The starting design was a 121-residue nanobody that sat against a mostly helical surface of its target, a Holliday junction resolvase RusA-like endonuclease from Treponema. All structures and binding effects described here were computed, not measured.

Target sequence: MNYIFTLRGEVPAKKNNRQTLPNKKTIPSKNYQKWHEMALFSLIFQRKSQKLEKPLNQELHIEITLTHGDFRRRDGDNATSSILDTLMDSNIIEDDTWHFCRKITVENLYKKNEPSCTIRITDYK

Starting nanobody: DVQLQESGGGSVQAGGSLTLSCTASGLISSKYVLGWYRQAPGKERELIATILSESLTNYKDSVQGRFIITRDNTGDNTKSTVTLQMNRLKPEDTAVYYCNTLGGRNYPETWGQGTRVTVSS

Here is the predicted structure of the unmutated complex.
Amino acid sequence: MNYIFTLRGEVPAKKNNRQTLPNKKTIPSKNYQKWHEMALFSLIFQRKSQKLEKPLNQELHIEITLTHGDFRRRDGDNATSSILDTLMDSNIIEDDTWHFCRKITVENLYKKNEPSCTIRITDYK
Amino acid sequence: DVQLQESGGGSVQAGGSLTLSCTASGLISSKYVLGWYRQAPGKERELIATILSESLTNYKDSVQGRFIITRDNTGDNTKSTVTLQMNRLKPEDTAVYYCNTLGGRNYPETWGQGTRVTVSS
Repeated sequence: MNYIFTLRGEVPAKKNNRQTLPNKKTIPSKNYQKWHEMALFSLIFQRKSQKLEKPLNQELHIEITLTHGDFRRRDGDNATSSILDTLMDSNIIEDDTWHFCRKITVENLYKKNEPSCTIRITDYK
Repeated sequence: DVQLQESGGGSVQAGGSLTLSCTASGLISSKYVLGWYRQAPGKERELIATILSESLTNYKDSVQGRFIITRDNTGDNTKSTVTLQMNRLKPEDTAVYYCNTLGGRNYPETWGQGTRVTVSS
């Protein structure tokens, strides 16, 4: 199988954009929450348009191509958890544990002022 | 569980307008993506519009610019109303229109019963 999803904008790192509440608990930052809402909405539309009716529950290879719009320092894997969580939340994949996400490939590219993300999901073999 | 009820279907002449309404009741989060599908006679059901908020909407190309989806939620997350305003209707818009929760990890997909729209030439 082969599914392709696209997202506009820079993907924020979930861990590095947290805010601390008065009760000392942490939640994702407002920037991450806004991105997640927009990404979820887009991915659900794309999933339904490709007739992916149930989340993929087999062993997967997930290829993530991140295009950065600027040269700010980021850990190369910072956006991976953001993408995997949102794939689960949008019902594209059942689970992101190693039993299902057997291979995850991340490629970091640059295009000035045109950040984006492409996600390709194929069977793991 | 979430229950969906559509209303507002009927017959209209080409060029006319109709407004469909969908009431989603039960424990409804403002994070639910809600949408409209339609199924014309002899055709597959097709997704035509989705909404999360007034600033987050998508439309199928065939209805873009003619249909407007809107959403109103109660503050306690017990009710959502989704409206589809259909303008400049054409005979090819004739279909049964279904409201749908498009589903997320914690919210299973739910369908309404459908409301019939007939556009005559």

Numbering runs sequentially along each chain and follows no antibody scheme. Of the binder's three binding loops, CDR2 laid Thr50, Leu52, Leu56 and Asn58 around target Phe41, with target Phe45 alongside. In CDR1, Val33 touched target Phe41 and Ile44, and Lys31 paired with target Glu37. CDR3 set Leu102 against target Ile44 and Lys48, while its Arg105 and Glu109 formed salt bridges with target Asp89 and Lys48, respectively.

Once the substitution of asparagine 58 to leucine was introduced in CDR2, the predicted interaction strengthened. Both side chains lay against target Phe41 and Phe45, so the likely benefit was a hydrocarbon replacing a polar amide beside aromatic rings. Elsewhere, binder Arg45 gained a backbone hydrogen bond to target Lys51, and binder Lys31 lost its salt bridge. Leu58 was carried forward.

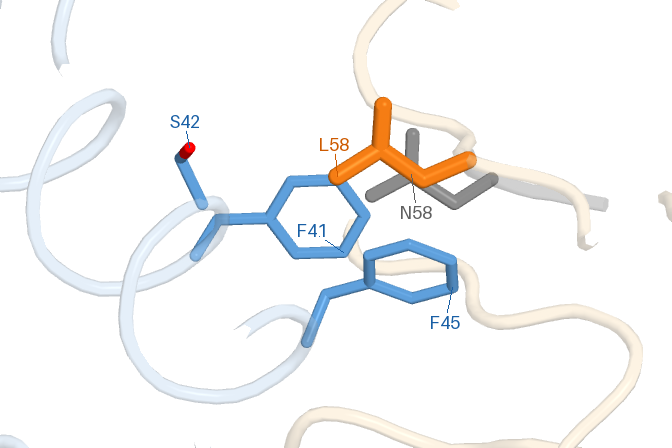
Asparagine 58 to leucine, with the old side chain gray, the new one orange, and target Phe41, Ser42 and Phe45 blue. In every panel, a dashed line is a polar contact in that particular model; the text counts only contacts that most of the models share.

According to the prediction, leucine 102 to isoleucine in CDR3 made the binder worse at holding the target. Either isomer touched target Ile44 and Lys48, so the contacts did not explain the loss, though branching nearer the backbone may have fitted less well. Leu102 stayed.

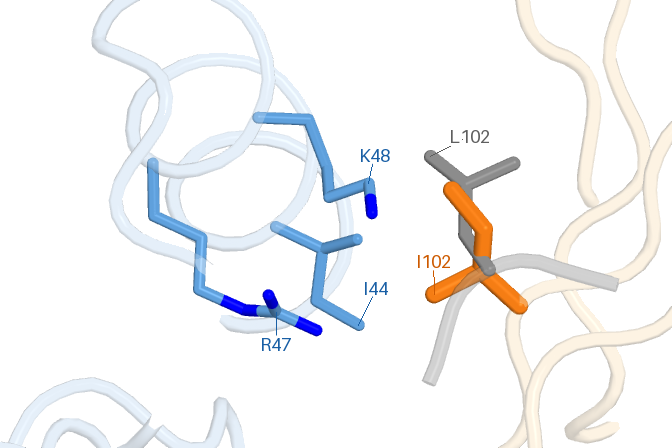
Leucine 102 to isoleucine beside target Ile44, Arg47 and Lys48.

The next mutant modeled was leucine 52 to proline in CDR2, and it appeared to impair binding severely. Leucine had rested on target Glu37 and Phe41, but the mutant could not be placed reliably. Proline restricts the backbone and may have distorted the loop. It was discarded.

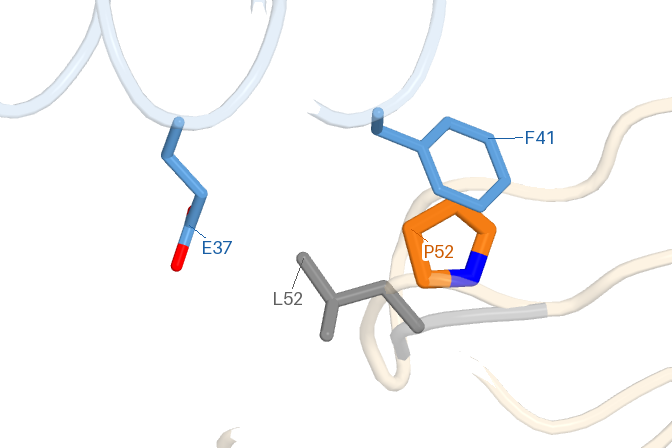
Leucine 52 to proline, overlaid on the earlier design's pose, with target Glu37 and Phe41.

For leucine 52 to isoleucine, the predicted outcome was a loss of affinity. Isoleucine kept target Phe41 but traded Glu37 for Met38 and Ser42. Its binder neighbors also changed partners, Thr50 losing target Phe41 and Leu56 losing target Glu37, and the Arg45 hydrogen bond disappeared. New contacts with target Lys48 and Met88 evidently did not compensate, and Leu52 remained.

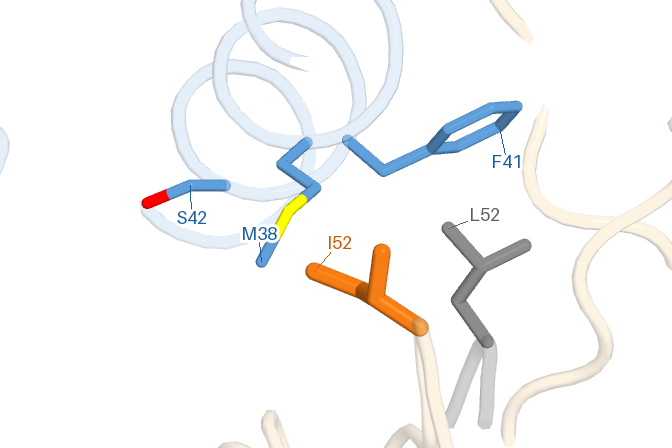
Leucine 52 to isoleucine, with the old binder overlaid on the new pose, near target Met38, Phe41 and Ser42.

The takeaway for valine 33 to isoleucine in CDR1 was that predicted binding improved greatly. In the best design so far, valine touched only target Phe41, whereas isoleucine reached Ile44 as well. The extra carbon probably filled space between these hydrophobic residues while preserving valine's branched shape. Ile33 was kept alongside Leu58.

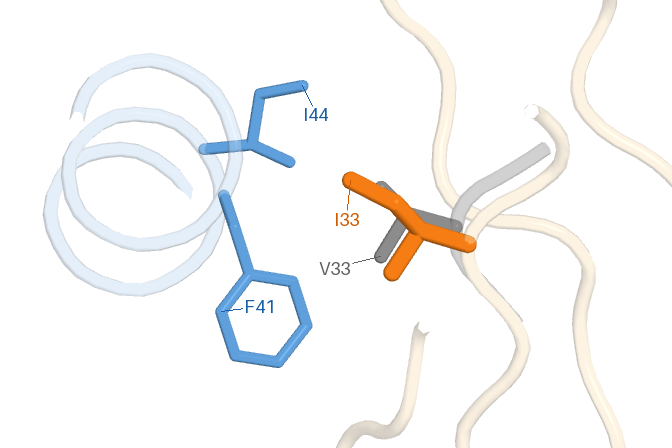
Valine 33 to isoleucine with target Phe41 and Ile44.

With tyrosine 59 changed to phenylalanine in CDR2, the modeled interaction persisted about as before. Either ring only grazed target Phe45, suggesting that the hydroxyl mattered little to the interface. The substitution was not adopted.

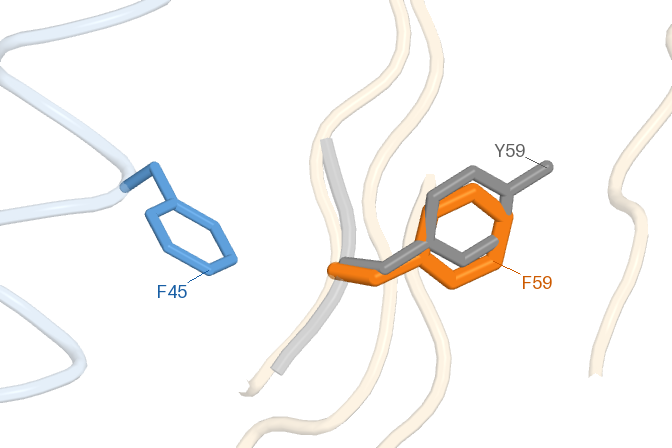
Tyrosine 59 to phenylalanine near target Phe45.

Leucine 58 to aspartate was predicted to make the binder far worse at holding the target. Aspartate still met target Phe41 and Phe45, though not Ser42, which leucine touched in this comparison. Burying a carboxylate against phenyl rings strips away water without supplying a charged partner, a plausible reason for the drop. Leu58 stayed.

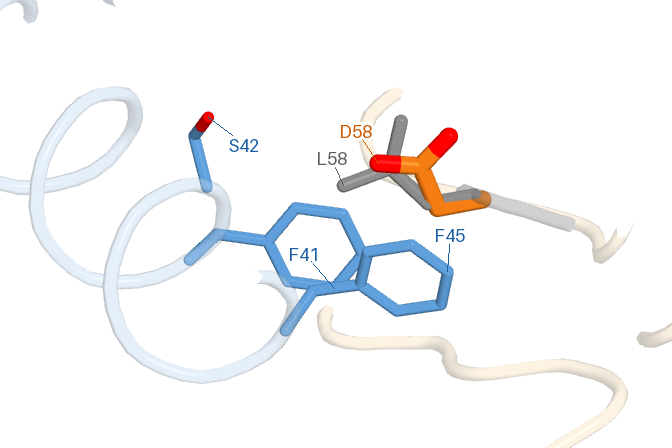
Leucine 58 to aspartate beside target Phe41, Ser42 and Phe45.

When leucine 56 to tyrosine was modeled in CDR2, it appeared to impair binding greatly. Leucine had spanned target Glu37, Met38 and Phe41, while tyrosine retained only Met38. The larger, rigid ring apparently could not settle into the same space, so Leu56 was retained.

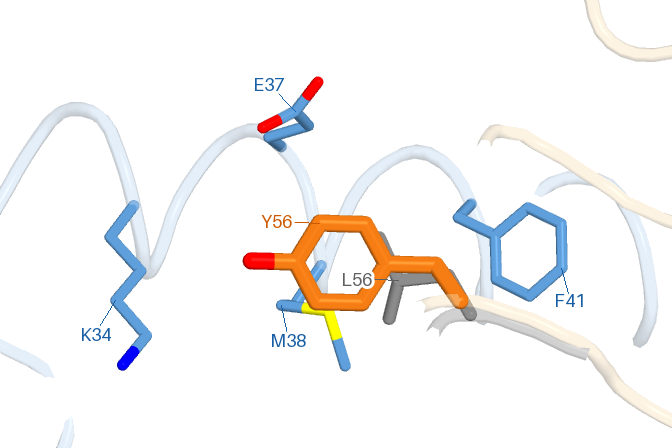
Leucine 56 to tyrosine with target Lys34, Glu37, Met38 and Phe41.

For isoleucine 51 to threonine, also in CDR2, the predicted outcome was a large loss of affinity. Both residues merely brushed target Phe41, so direct contacts did not account for it. Binder Leu56 did lose target Glu37, hinting that the hydrophobic isoleucine supported the loop from within. Ile51 remained.

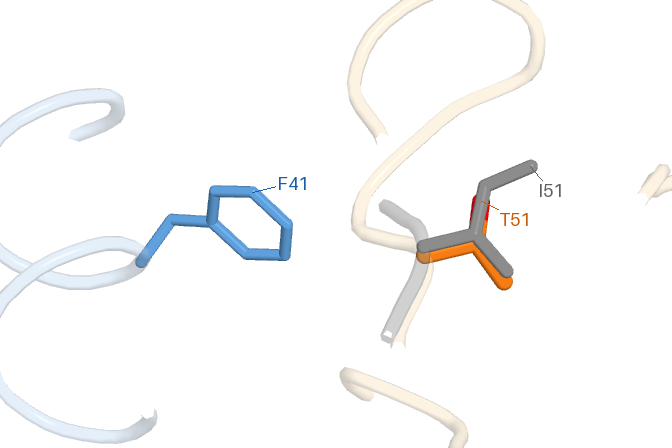
Isoleucine 51 to threonine near target Phe41.

The takeaway for glycine 104 to tyrosine in CDR3 was that computed binding improved. Glycine had only skimmed target Ile44, Asp89 and Asn91, but tyrosine lay against target Leu40, Ile44 and Ser90. Covering this partly hydrophobic patch seemed to outweigh the loss of contact between binder Arg105 and target Met88. Tyr104 joined Ile33 and Leu58 in the best design so far.

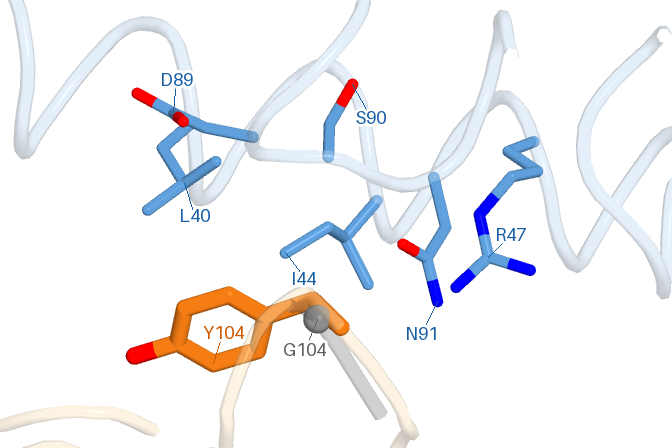
Glycine 104 to tyrosine among target Leu40, Ile44, Arg47, Asp89, Ser90 and Asn91.

Once tyrosine 104 to leucine was introduced, the predicted interaction weakened sharply. Leucine kept target Leu40 and Ile44 and made a backbone hydrogen bond to Asn91, and binder Arg105 regained target Met88. However, contact with target Ser90 vanished, as did the salt bridge from binder Glu44 to target Lys51. Hydrophobicity alone seemed unable to replace the ring's shape and reach, and Tyr104 stayed.

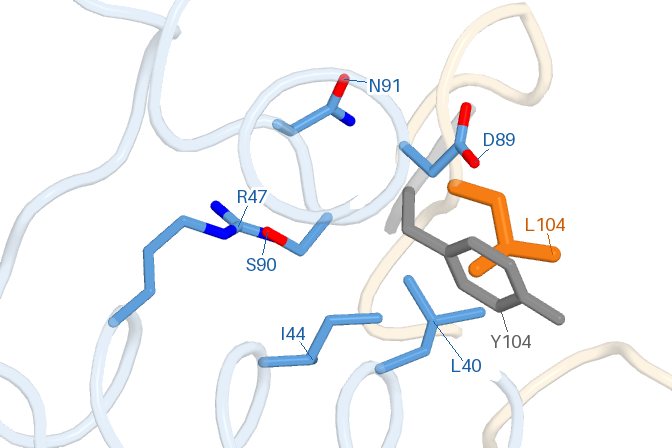
Tyrosine 104 to leucine among target Leu40, Ile44, Arg47, Asp89, Ser90 and Asn91.

According to the prediction, leucine 58 to proline left the binder much worse at holding the target. Proline still touched target Phe41 and Phe45, but binder Thr50 lost target Phe41, Leu56 moved from target Glu37 to Met38, and Arg45 lost its hydrogen bond. Such scattered changes suggested a disturbed backbone, and the mutant was dropped.

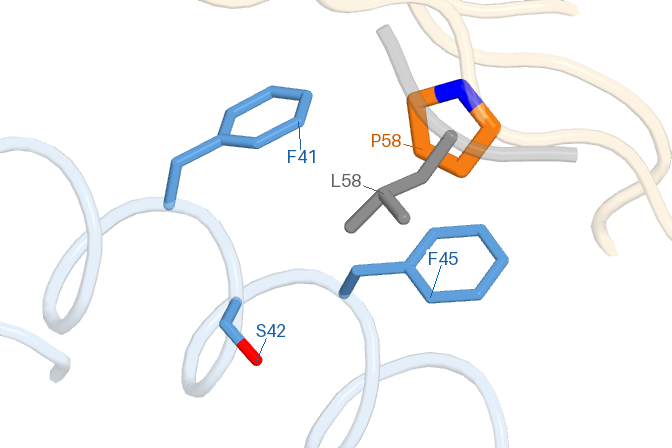
Leucine 58 to proline beside target Phe41, Ser42 and Phe45.

The next mutant modeled was tyrosine 104 to arginine, which appeared to impair binding. Arginine held on to target Leu40 but gave up Ile44 and Ser90. A flexible, charged chain probably covered this patch less well than a flat ring, so tyrosine was retained.

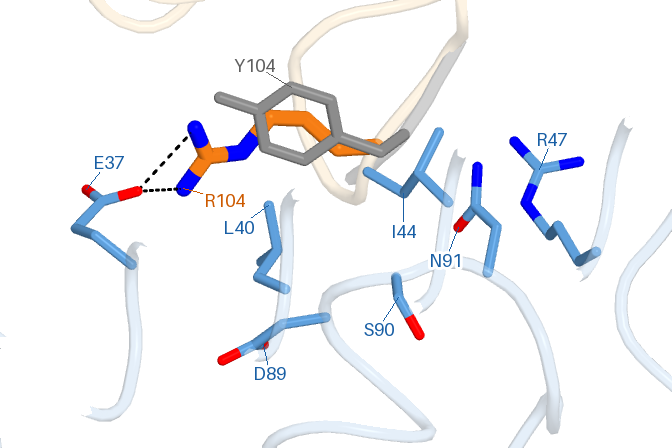
Tyrosine 104 to arginine, with target residues including Glu37, Leu40, Ile44 and Ser90.

For leucine 52 to threonine, the prediction was a loss of affinity. The shorter, more polar residue kept target Phe41 but not Glu37. Binder Ile33 also lost target Ile44, and Leu56 shifted from target Glu37 to Met38. Like isoleucine, threonine branches next to the backbone, and neither seemed to reproduce leucine's fit. Leu52 stayed.

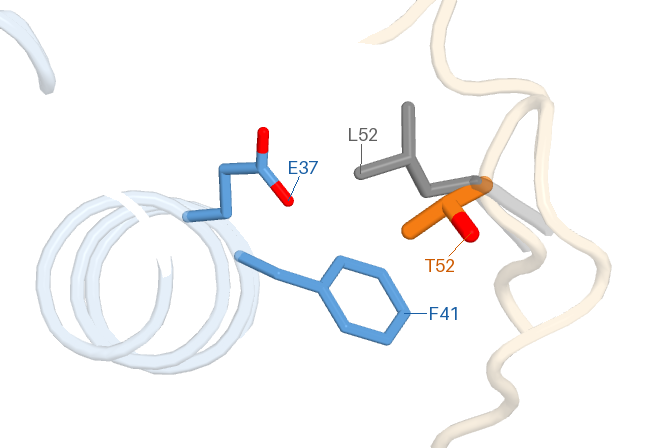
Leucine 52 to threonine with target Glu37 and Phe41.

The takeaway for leucine 56 to aspartate was that predicted binding deteriorated. Leucine had touched target Glu37 and Phe41, whereas aspartate touched Met38 and Phe41. Repulsion from target Glu37 may have contributed, but neutral tyrosine had lost that contact too, suggesting that leucine's size and nonpolar shape mattered. The mutant was set aside.

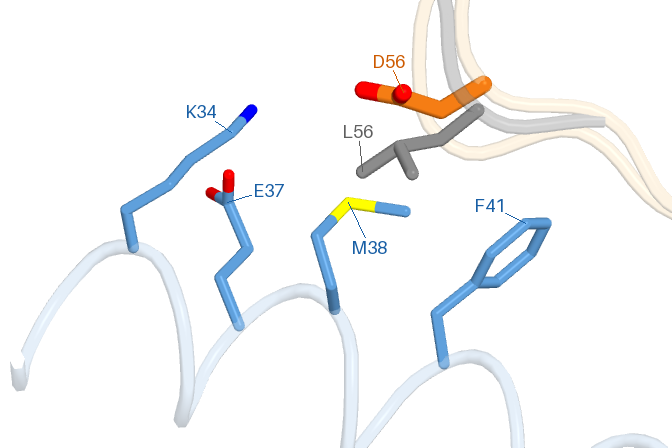
Leucine 56 to aspartate with target Lys34, Glu37, Met38 and Phe41.

Once leucine 58 to tryptophan was introduced, the computed interaction weakened. Tryptophan still lay on target Phe41 and Phe45, while binder Leu56 gained target Met38 and Arg105 gained a backbone hydrogen bond to target Asn91. These contacts did not explain the decline, although the bulky indole may have fitted awkwardly. Leu58 remained.

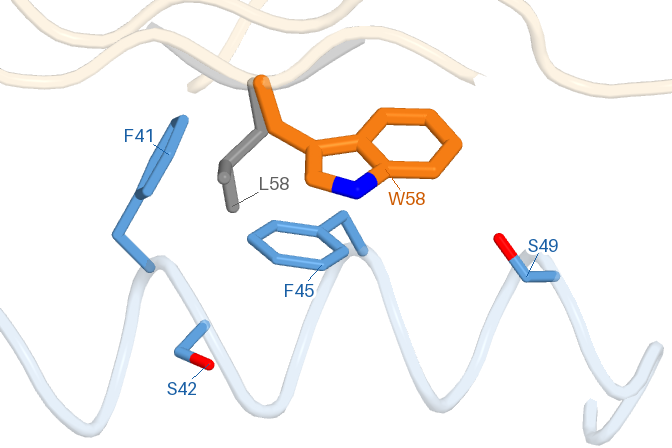
Leucine 58 to tryptophan beside target Phe41, Ser42, Phe45 and Ser49.

According to the prediction, glycine 103 to serine in CDR3 made the binder hardly better or worse at holding the target. Serine preserved the backbone hydrogen bond to target Arg47 and also bonded to it through its side chain. Such a bond may simply replace one with water, for little net gain. Gly103 was kept.

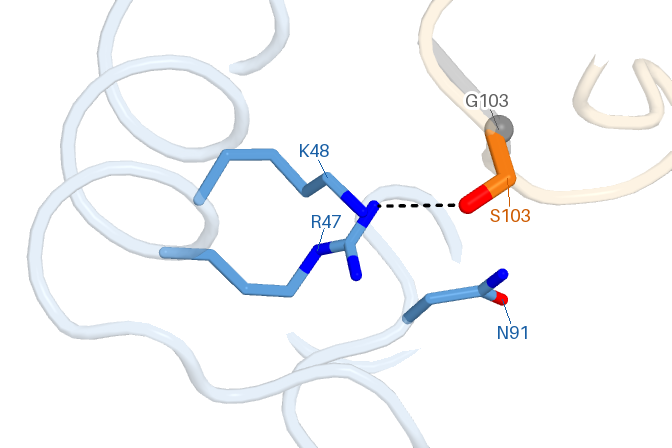
Glycine 103 to serine near target Arg47, Lys48 and Asn91.

The best design overall combined valine 33 to isoleucine, asparagine 58 to leucine and glycine 104 to tyrosine. It was predicted to bind far better than the starting nanobody, and its interface was modeled with confidence.

Final nanobody: DVQLQESGGGSVQAGGSLTLSCTASGLISSKYILGWYRQAPGKERELIATILSESLTLYKDSVQGRFIITRDNTGDNTKSTVTLQMNRLKPEDTAVYYCNTLGYRNYPETWGQGTRVTVSS

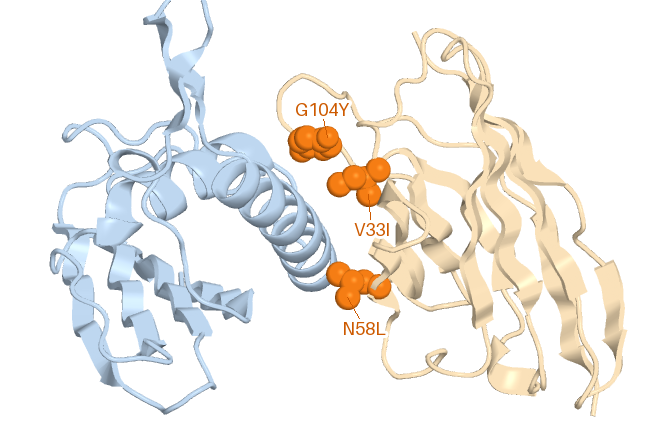
The whole final complex, with the target pale blue, the binder pale orange, and the side chains that differ from the start as orange spheres.

The predictions favored a binder that covered target Leu40, Phe41, Ile44 and Phe45 with closely fitted, largely nonpolar side chains. On the binder, that meant isoleucine at 33, leucines at 52, 56, 58 and 102, and a tyrosine at 104 that also reached target Ser90. Isoleucine was preferred to threonine at 51 despite scarcely meeting the target. Binder Leu47 and Thr50 completed the packing, the Gly103 backbone bonded to target Arg47, and binder Glu44, Arg105 and Glu109 paired with target Lys51, Asp89 and Lys48, although those salt bridges were never tested by substitution.

The predictions disfavored proline at binder positions 52 and 58, aspartate at 56 and 58, large aromatic rings at 56 and 58, branching next to the backbone at 52 and 102, and leucine or arginine in place of Tyr104. In these models, hydrophobic side chains helped where their size and shape suited the particular site.